The target is a ribbon-helix-helix domain-containing protein from Alphaproteobacteria.

Target sequence: MLKKHSIIIAGHASSITMEPAFWDELKKISERDGVSINQLVSVIDTDRDGNLSSAIRLFVLNDLKKRLAAD

Starting nanobody (numbered sequentially, not by an antibody scheme): QVQLVETGGGLVQPGGSLRLSCTASGFTFGFREMHWVRQAPGKGLEWLSSIYGIAGYYSYADSVKGRFTISRDNAKNTLYLQMNSLQPDDTAVYFCARSSVIGTGGKLKYWGQGTQVTVSS

In silico complex, binder last:
Amino acid sequence: MLKKHSIIIAGHASSITMEPAFWDELKKISERDGVSINQLVSVIDTDRDGNLSSAIRLFVLNDLKKRLAAD
Amino acid sequence: QVQLVETGGGLVQPGGSLRLSCTASGFTFGFREMHWVRQAPGKGLEWLSSIYGIAGYYSYADSVKGRFTISRDNAKNTLYLQMNSLQPDDTAVYFCARSSVIGTGGKLKYWGQGTQVTVSS
């Protein structure tokens, strides 16, 4: 199920649609690292190659893979 | 403009130690996965180590595990590689590199110019 989330990018209100499982993981990364959701999304938006929702899902996937592979 | 500059290379005797530094600019350093990679004379690139996330998730190649330690100081935008128990086959140019933050399969996009490490008696 997709849910709509309000965000601020470059000082402008915007929204993204995302499955709760991915959004909940993004929130956990935000809390773990002490950075806001808007900061995380802004960094992801700067480097993205595709649409923002897909870039966020890939960021979450990569975070999980790196934590799993860590020594 | 993304820049990576390696320093700290040099000549050491077998069994010696060196600490390499990589100073970063032009990006938000603490969010980025960072890597050390080396190239021995006439050889291909060999991945050595990575550090991911502000919390510090580390990985090492088997060839250096236990001898090399990756770390970083986010306040100084500096990545480190502490190299202990160096042997002649550790002789190489050492590079720091940055991957994409957006899950591109670990591809290394930005590279420094490298620093030479020579291990010889």

All structures and binding changes below are computed predictions, and none has been checked by measurement.

## Variant 1: Arg32→Lys, Tyr52→His, Ser59→Met

In the starting nanobody, our first incumbent, Arg32 forms a salt bridge with target Asp47. Binder Tyr52 hydrogen-bonds to target Asp63 and lies against both it and Lys66, while binder Ser59 only grazes the target's C-terminal tail.

Scoring the three replacements together puts predicted binding far below the incumbent's. No reliable bound structure emerges, so the loss can't be traced to any one of them.

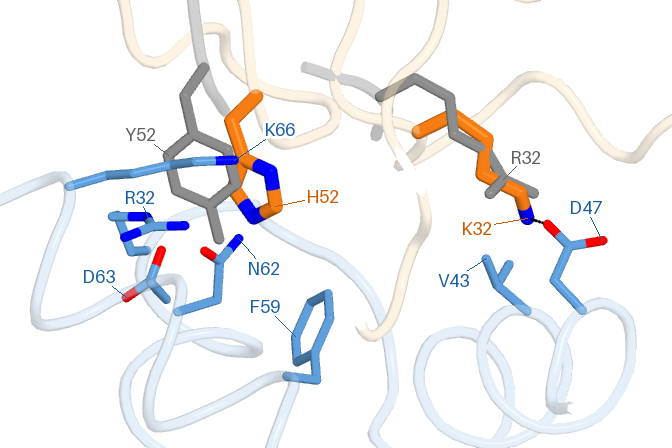
Tyr52→His and Arg32→Lys, with old side chains in gray, new ones in orange and target residues, including Asp47, Asp63 and Lys66, in blue. Dashes in these pictures mark polar contacts in a single prediction; the text goes by what most predictions agree on, which may be fewer bonds.

## Variant 2: Tyr52→Ile

Here the only change is to the tyrosine that meets target Asp63 and Lys66. Introducing isoleucine sharply lowers predicted affinity, and the binder can't be placed with confidence. Isoleucine has neither a flat ring nor a hydroxyl, so hydrophobicity alone is probably not enough beside these charged residues.

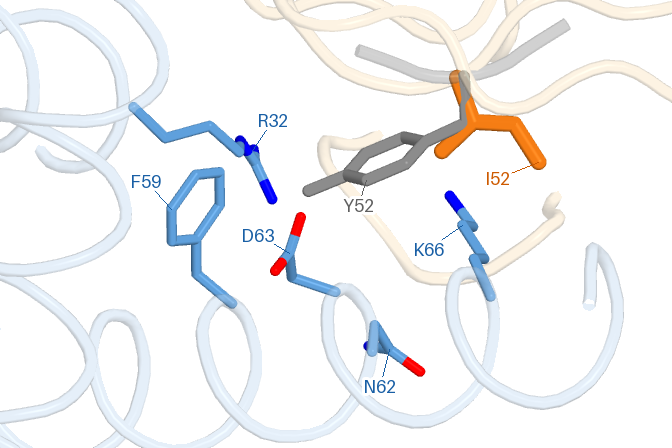
Tyr52→Ile beside target Asn62, Asp63 and Lys66.

## Variant 3: Tyr52→Leu, Ile102→Gly

Binder Tyr52 contacts target Asp63 and Lys66, and binder Ile102, in CDR3, rests on target Ala55. Considered as a pair, these replacements make modelled binding much worse.

There is no trustworthy complex to inspect. Leucine can't supply the tyrosine's hydrogen bond, and glycine removes a side chain while making the loop more flexible, so either could contribute.

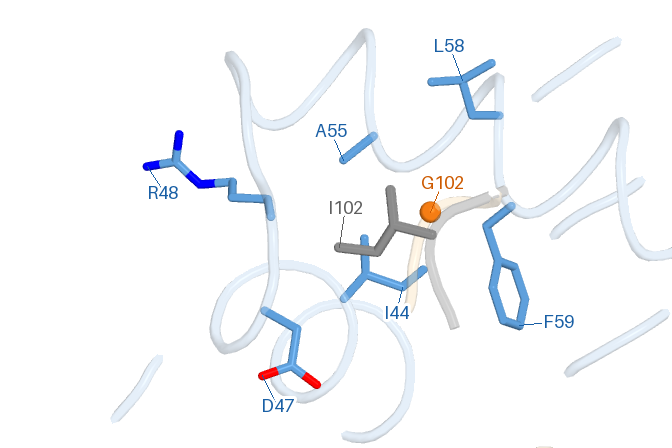
Ile102→Gly with target Ala55, Leu58 and Phe59.

## Variant 4: Ile102→Lys, Gly103→Trp

Both replacements fall in CDR3, where Ile102 touches target Ala55 and Gly103 just brushes target Leu58 and Asn62. On the predictions, this variant may well bind far less tightly than the incumbent.

Its docking is uncertain. A charge at a nonpolar contact could be costly, and so could a bulky indole where there was no side chain.

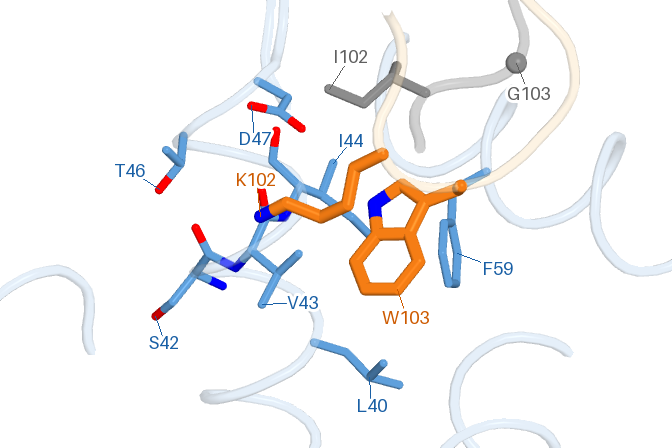
Ile102→Lys and Gly103→Trp laid onto the incumbent's pose, with target Val43, Ile44, Asp47 and Phe59.

## Variant 5: Arg32→Asp, Tyr52→Gln

Binder Arg32 pairs with target Asp47, and binder Tyr52 with target Asp63 and Lys66. With both replaced, the binder's predicted hold loosens drastically.

No dependable pose results. Aspartate would put like charges near each other, and glutamine, though able to hydrogen-bond, lacks the ring's packing surface. Either is a plausible cause.

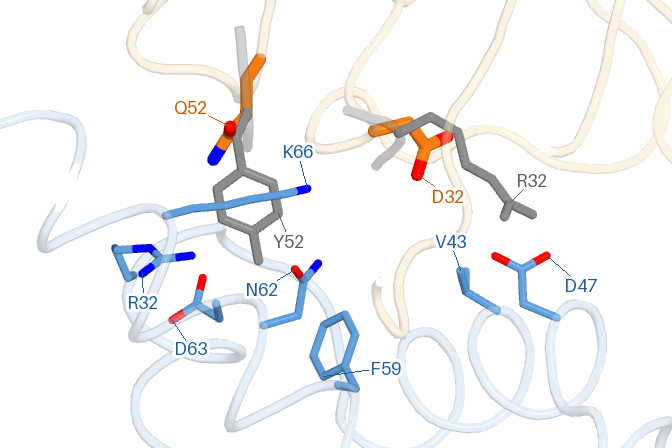
Tyr52→Gln and Arg32→Asp with target Asp47, Asp63 and Lys66.

## Variant 6: Phe31→Ile, Ile102→Leu

Phe31 in CDR1 covers target Val35, Leu40 and Val43, and Ile102 in CDR3 sits on target Ala55. The prediction flags this pair as a step down in affinity.

Ile31 reaches only target Val43, and Leu102 leaves target Ala55 for glancing contact with Ile44 and Asp47. Binder Tyr57 picks up target Arg32. Leucine's different branching may fit poorly, but the two replacements aren't tested separately.

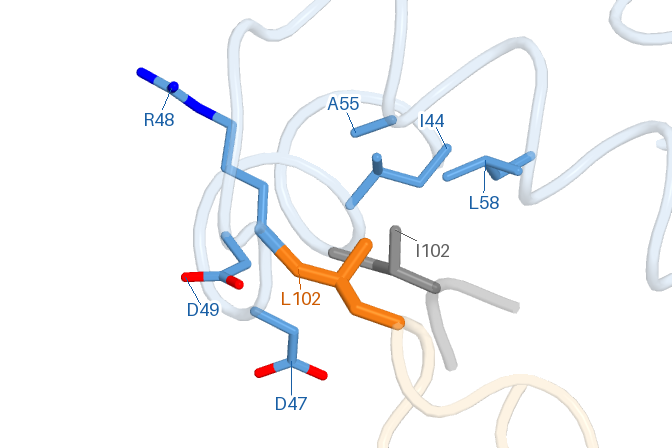
Ile102→Leu among target Ile44, Asp47 and Ala55.

## Variant 7: Tyr52→Ile, Tyr58→Arg

Of these two CDR2 tyrosines, Tyr52 engages target Asp63 and Lys66, and Tyr58 shares a backbone-to-backbone hydrogen bond with target Asp71. The computed ranking places this variant far below the incumbent.

It yields no convincing complex. Tyr52→Ile does much the same alone, so we learn little about arginine at binder position 58.

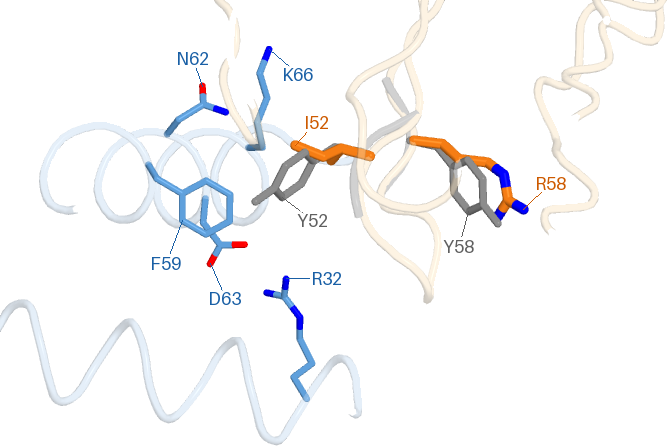
Tyr52→Ile and Tyr58→Arg overlaid on the incumbent's pose, with target Asp63 and Lys66.

## Variant 8: Arg32→His

This replaces only the CDR1 arginine that bridges to target Asp47. Putting histidine there keeps predicted affinity about the same, and the incumbent stays.

His32 hardly reaches target Asp47, so the salt bridge appears dispensable. Surface ion pairs often contribute little, because both partners give up favorable contact with water.

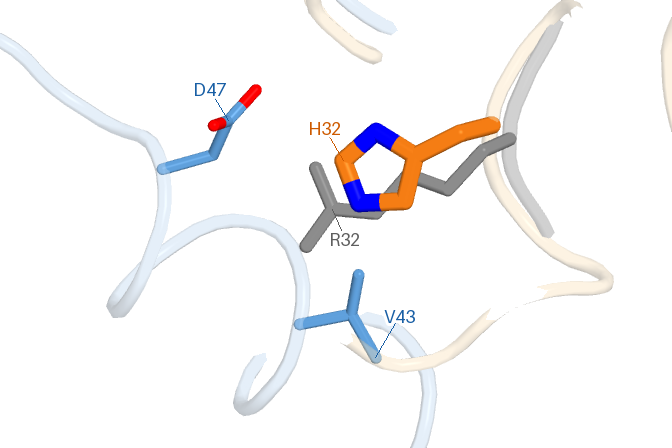
Arg32→His near target Val43 and Asp47.

## Variant 9: Phe31→Met, Ile54→Arg, Val101→Phe

This changes one residue in each CDR. Phe31 lies on target Val35, Leu40 and Val43, Ile54 on target Asp33, and Val101 on target Asp47 and Phe59. Taken together, the replacements tend to worsen computed binding.

Met31 keeps the same partners, Arg54 adds hydrogen bonds to target Asp33, and binder Ala55 and Tyr57 gain contact with target Arg32. Phe101, however, loses target Phe59. Its ring may be too large for the site, though the other replacements could share the blame.

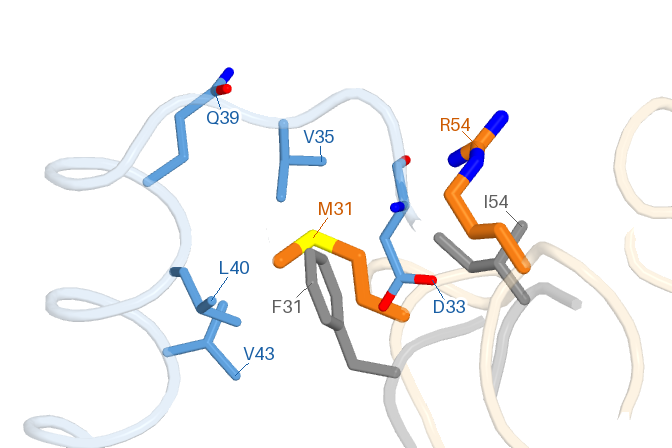
Phe31→Met and Ile54→Arg with target Asp33, Val35, Leu40 and Val43.

## Variant 10: Tyr52→Arg, Tyr58→Arg

Arginines replace binder Tyr52, against target Asp63 and Lys66, and binder Tyr58, backbone-bonded to target Asp71. This variant is expected to bind much less tightly than the incumbent.

Its placement is unresolved. Arg52 could in principle pair with target Asp63, but it lacks the aromatic ring and might be repelled by target Lys66.

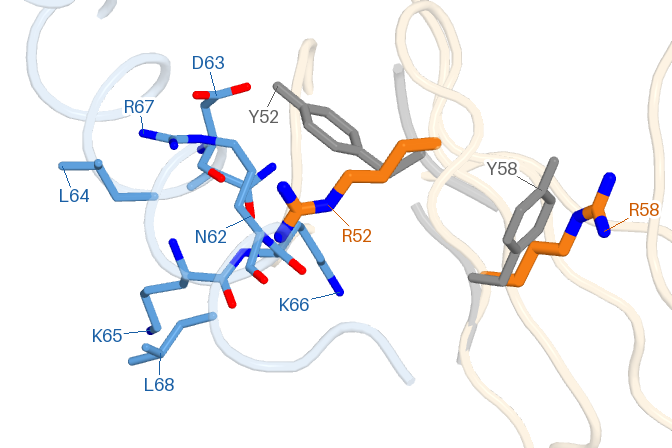
Tyr52→Arg and Tyr58→Arg laid onto the incumbent's pose, with target Asp63, Lys66 and Arg67.

## Variant 11: Ile54→Pro, Ser59→Arg, Val101→Ile

In the binder, Ile54 touches target Asp33, Ser59 skims target Ala69 to Asp71, and Val101 meets target Asp47 and Phe59. With these replacements the predicted hold tightens, and the variant becomes the incumbent.

Pro54 retains target Asp33, and Arg59 lies along target Ala69 and Ala70. Ile101 keeps valine's partners while its backbone hydrogen-bonds to target Asp47 and Asn62. Elsewhere in the binder, Thr28 meets target Val43, Arg32 hydrogen-bonds to target Thr46, and Tyr57 meets target Arg32. A stiffer CDR2, longer reach and a better-seated CDR3 could all contribute.

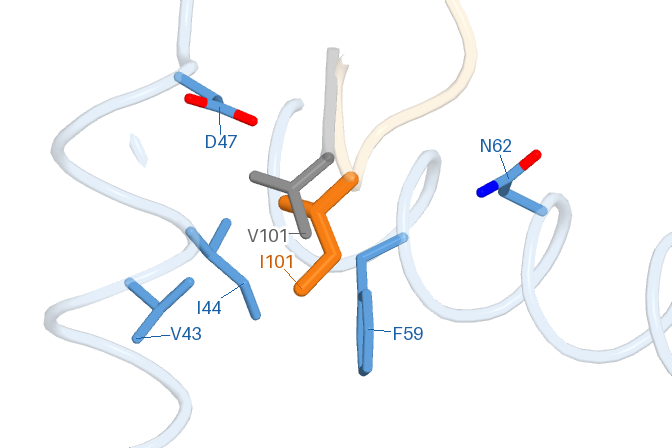
Val101→Ile with target Asp47, Phe59 and Asn62.

## Variant 12: Tyr52→Asn

In the new incumbent, Tyr52 still hydrogen-bonds to target Asp63 and leans on target Lys66. Asparagine is flagged for a steep fall in predicted affinity.

No credible pose is found. The amide is probably too short to reproduce the hydrogen bond and too small to replace the ring.

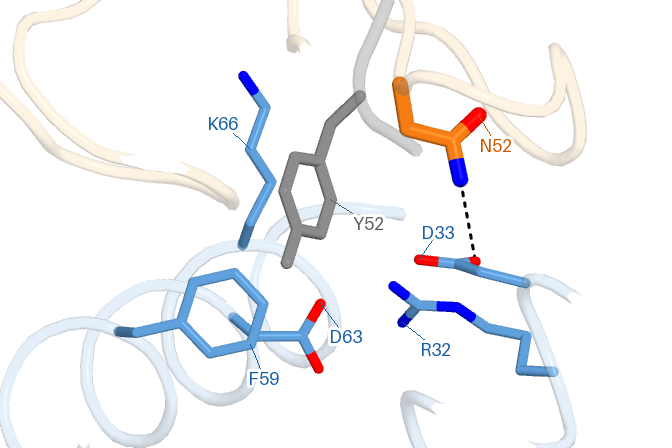
Tyr52→Asn near target Phe59, Asp63 and Lys66.

## Variant 13: Thr28→Met, Arg98→Asp

Thr28 in CDR1 touches target Val43, and Arg98 in CDR3 forms a salt bridge with target Asp47. Scoring places this pair above the incumbent in predicted binding, so both carry forward.

Met28 stays on target Val43, while Asp98 has no lasting target contact. Binder Arg32 loses its bond to target Thr46, and binder Ile102 loses a contact with target Leu58. Methionine may suit the nonpolar valine better, but the contacts don't really explain the gain.

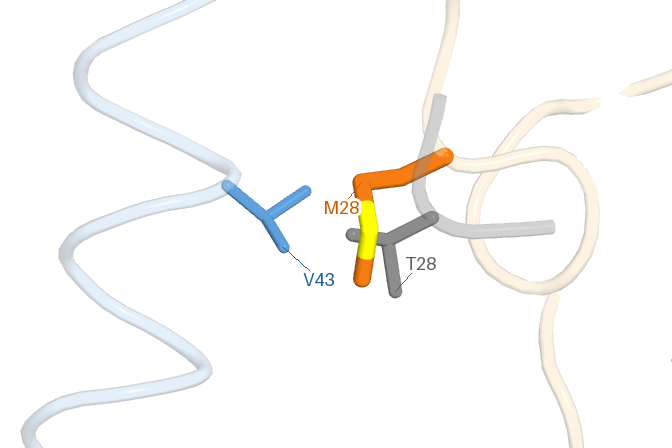
Thr28→Met beside target Val43.

## Variant 14: Phe31→Val

Binder Phe31 spans the target's hydrophobic patch of Val35, Leu40 and Val43. Introducing valine raises predicted affinity, giving a new incumbent.

Val31 touches only target Val43, but binder Met28 now extends onto target Val35 and Gln39, and binder Tyr58 settles against target Asp71. Removing the ring probably makes room for the methionine. Binder position 28 is still threonine in variant 6, which could be one reason shrinking Phe31 plays out differently there.

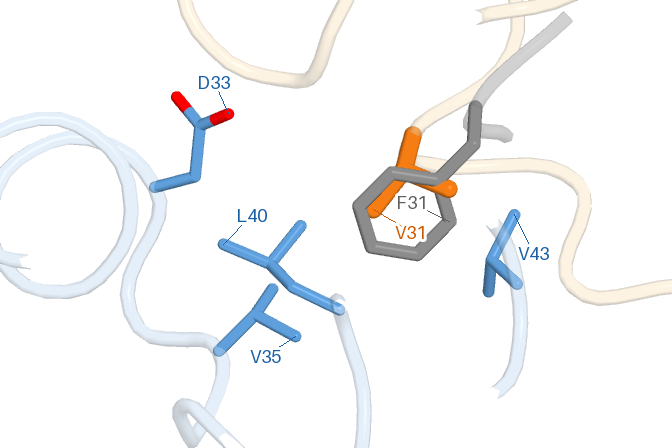
Phe31→Val with target Val35, Leu40 and Val43.

## Variant 15: Tyr57→Asp, Ile101→Leu

Tyr57 in CDR2 rests against target Arg32, Arg67 and Ala70. Ile101 in CDR3 now nestles among target Val43, Ile44, Asp47 and Phe59. Considered together, these replacements worsen modelled binding a great deal.

Asp57 gains a salt bridge to target Arg67 but loses target Arg32. Leu101 keeps its backbone bonds but stops packing against target Ile44 and Asp47. Binder Glu33 also loses its salt bridge to target Lys66, and binder Tyr58 its packing against target Asp71. New CDR3 backbone bonds to target Asn62 apparently can't offset these losses.

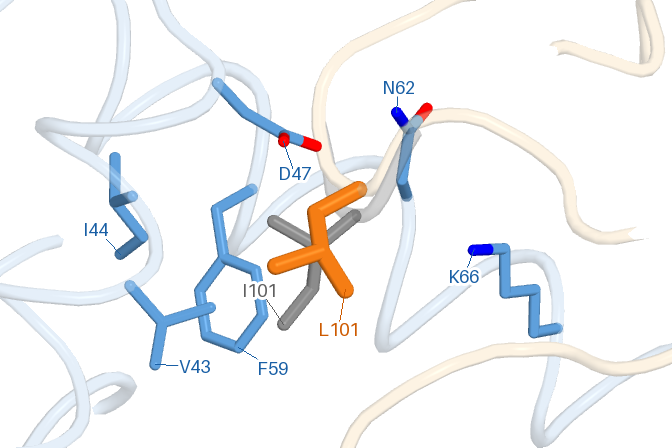
Ile101→Leu among target Val43, Ile44, Asp47 and Phe59.

## Variant 16: Arg59→Lys

Binder Arg59 runs along target Ala69, Ala70 and Asp71. Taken alone, the lysine variant is predicted to bind about as tightly as the incumbent, which is kept.

Lys59 contacts only target Asp71, and binder Ile101 loses its packing against target Asp47. A long, positive side chain of either kind seems adequate here.

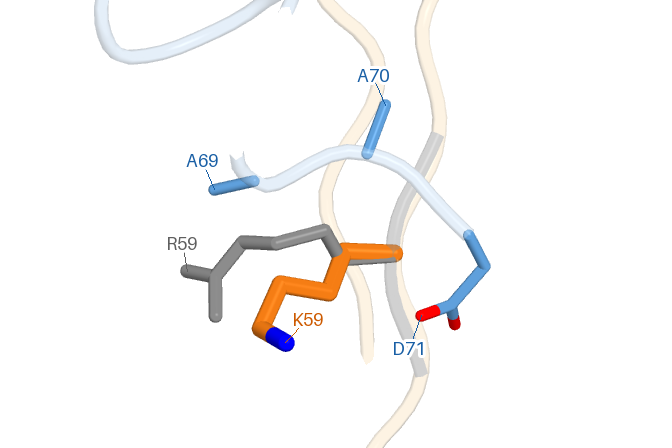
Arg59→Lys alongside target Ala69, Ala70 and Asp71.

## Variant 17: Pro54→Lys

Pro54 in CDR2 sits against target Asp33. With lysine there, the binder's computed hold loosens.

Lys54 still touches target Asp33 but forms no salt bridge, and binder Ile102 gains contact with target Asp47. Nothing there explains the loss, so proline's restraint on the loop may be what matters.

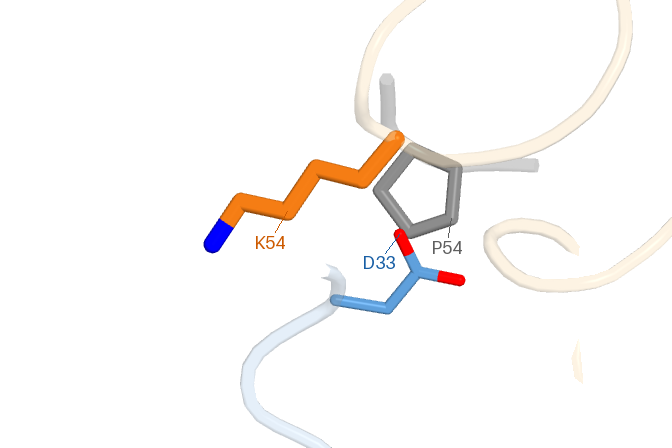
Pro54→Lys next to target Asp33.

## Variant 18: Met28→Leu, Ala55→Tyr, Tyr58→Phe

In the binder, Met28 covers target Val35, Gln39 and Val43, Ala55 scarcely meets target Arg32 and Asp33, and Tyr58 holds target Asp71. The trio is flagged as lower in predicted affinity.

Leu28 loses target Val35, and Phe58 keeps only the backbone bond. Tyr55 gains target Arg32 as binder Tyr57 loses it, suggesting a mere swap. Binder Val31 gains target Asp33, but binder Arg59 and Ile101 lose packing against target Ala70 and Asp47, respectively. These scattered losses probably add up.

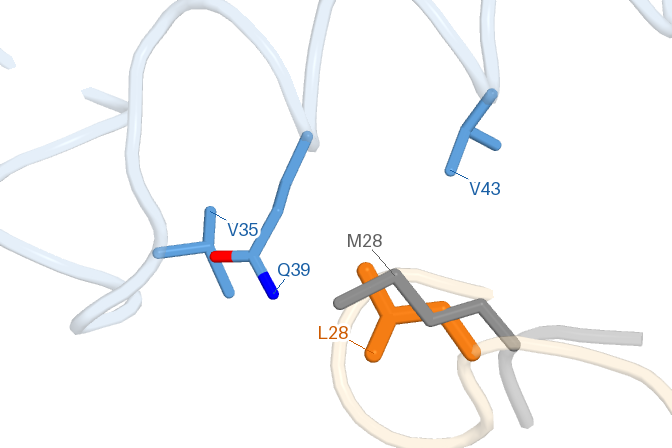
Met28→Leu with target Val35, Gln39 and Val43.

## What the predictions favor

The best design is variant 14, predicted to bind far better than the start. It carries Thr28→Met, Phe31→Val, Ile54→Pro, Ser59→Arg, Arg98→Asp and Val101→Ile, and its interface is modelled with confidence.

Final sequence: QVQLVETGGGLVQPGGSLRLSCTASGFMFGVREMHWVRQAPGKGLEWLSSIYGPAGYYRYADSVKGRFTISRDNAKNTLYLQMNSLQPDDTAVYFCADSSIIGTGGKLKYWGQGTQVTVSS

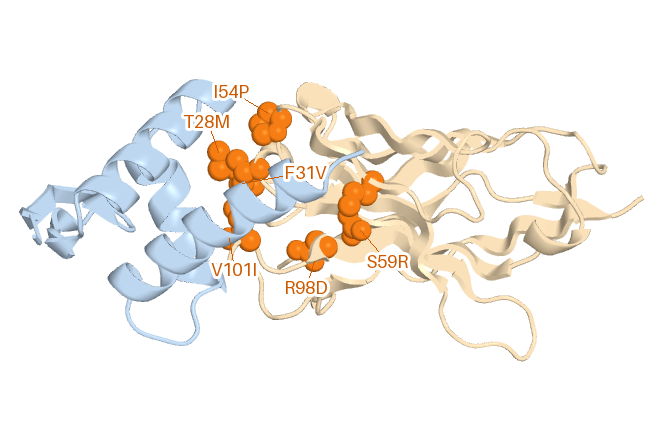
The final complex, with the target in pale blue, the binder in pale orange and side chains that differ from the start as orange spheres.

The clearest preference is tyrosine at binder position 52, offering a ring and hydroxyl to target Asp63 and Lys66. Around it, the predictions favor Pro54 against target Asp33, probably aromatic Tyr57 against target Arg32 and Arg67, and arginine or lysine at 59 along the target's tail. The backbones of binder Tyr58 and Tyr60 secure target Asp71.

On the target's hydrophobic surface, they favor flexible Met28 with small Val31 over target Val35 and Val43. Isoleucines at binder positions 101 and 102 together cover target Ile44, Ala55 and Phe59. Binder Glu33 pairs with target Lys66, and binder Arg32 and Lys109 with target Asp47, though the arginine's bridge looks optional.

The predictions argue against replacing binder Tyr52 or Pro54 and, less directly, against reshaping either CDR3 isoleucine. They also disfavor giving up close packing for an extra hydrogen bond or salt bridge.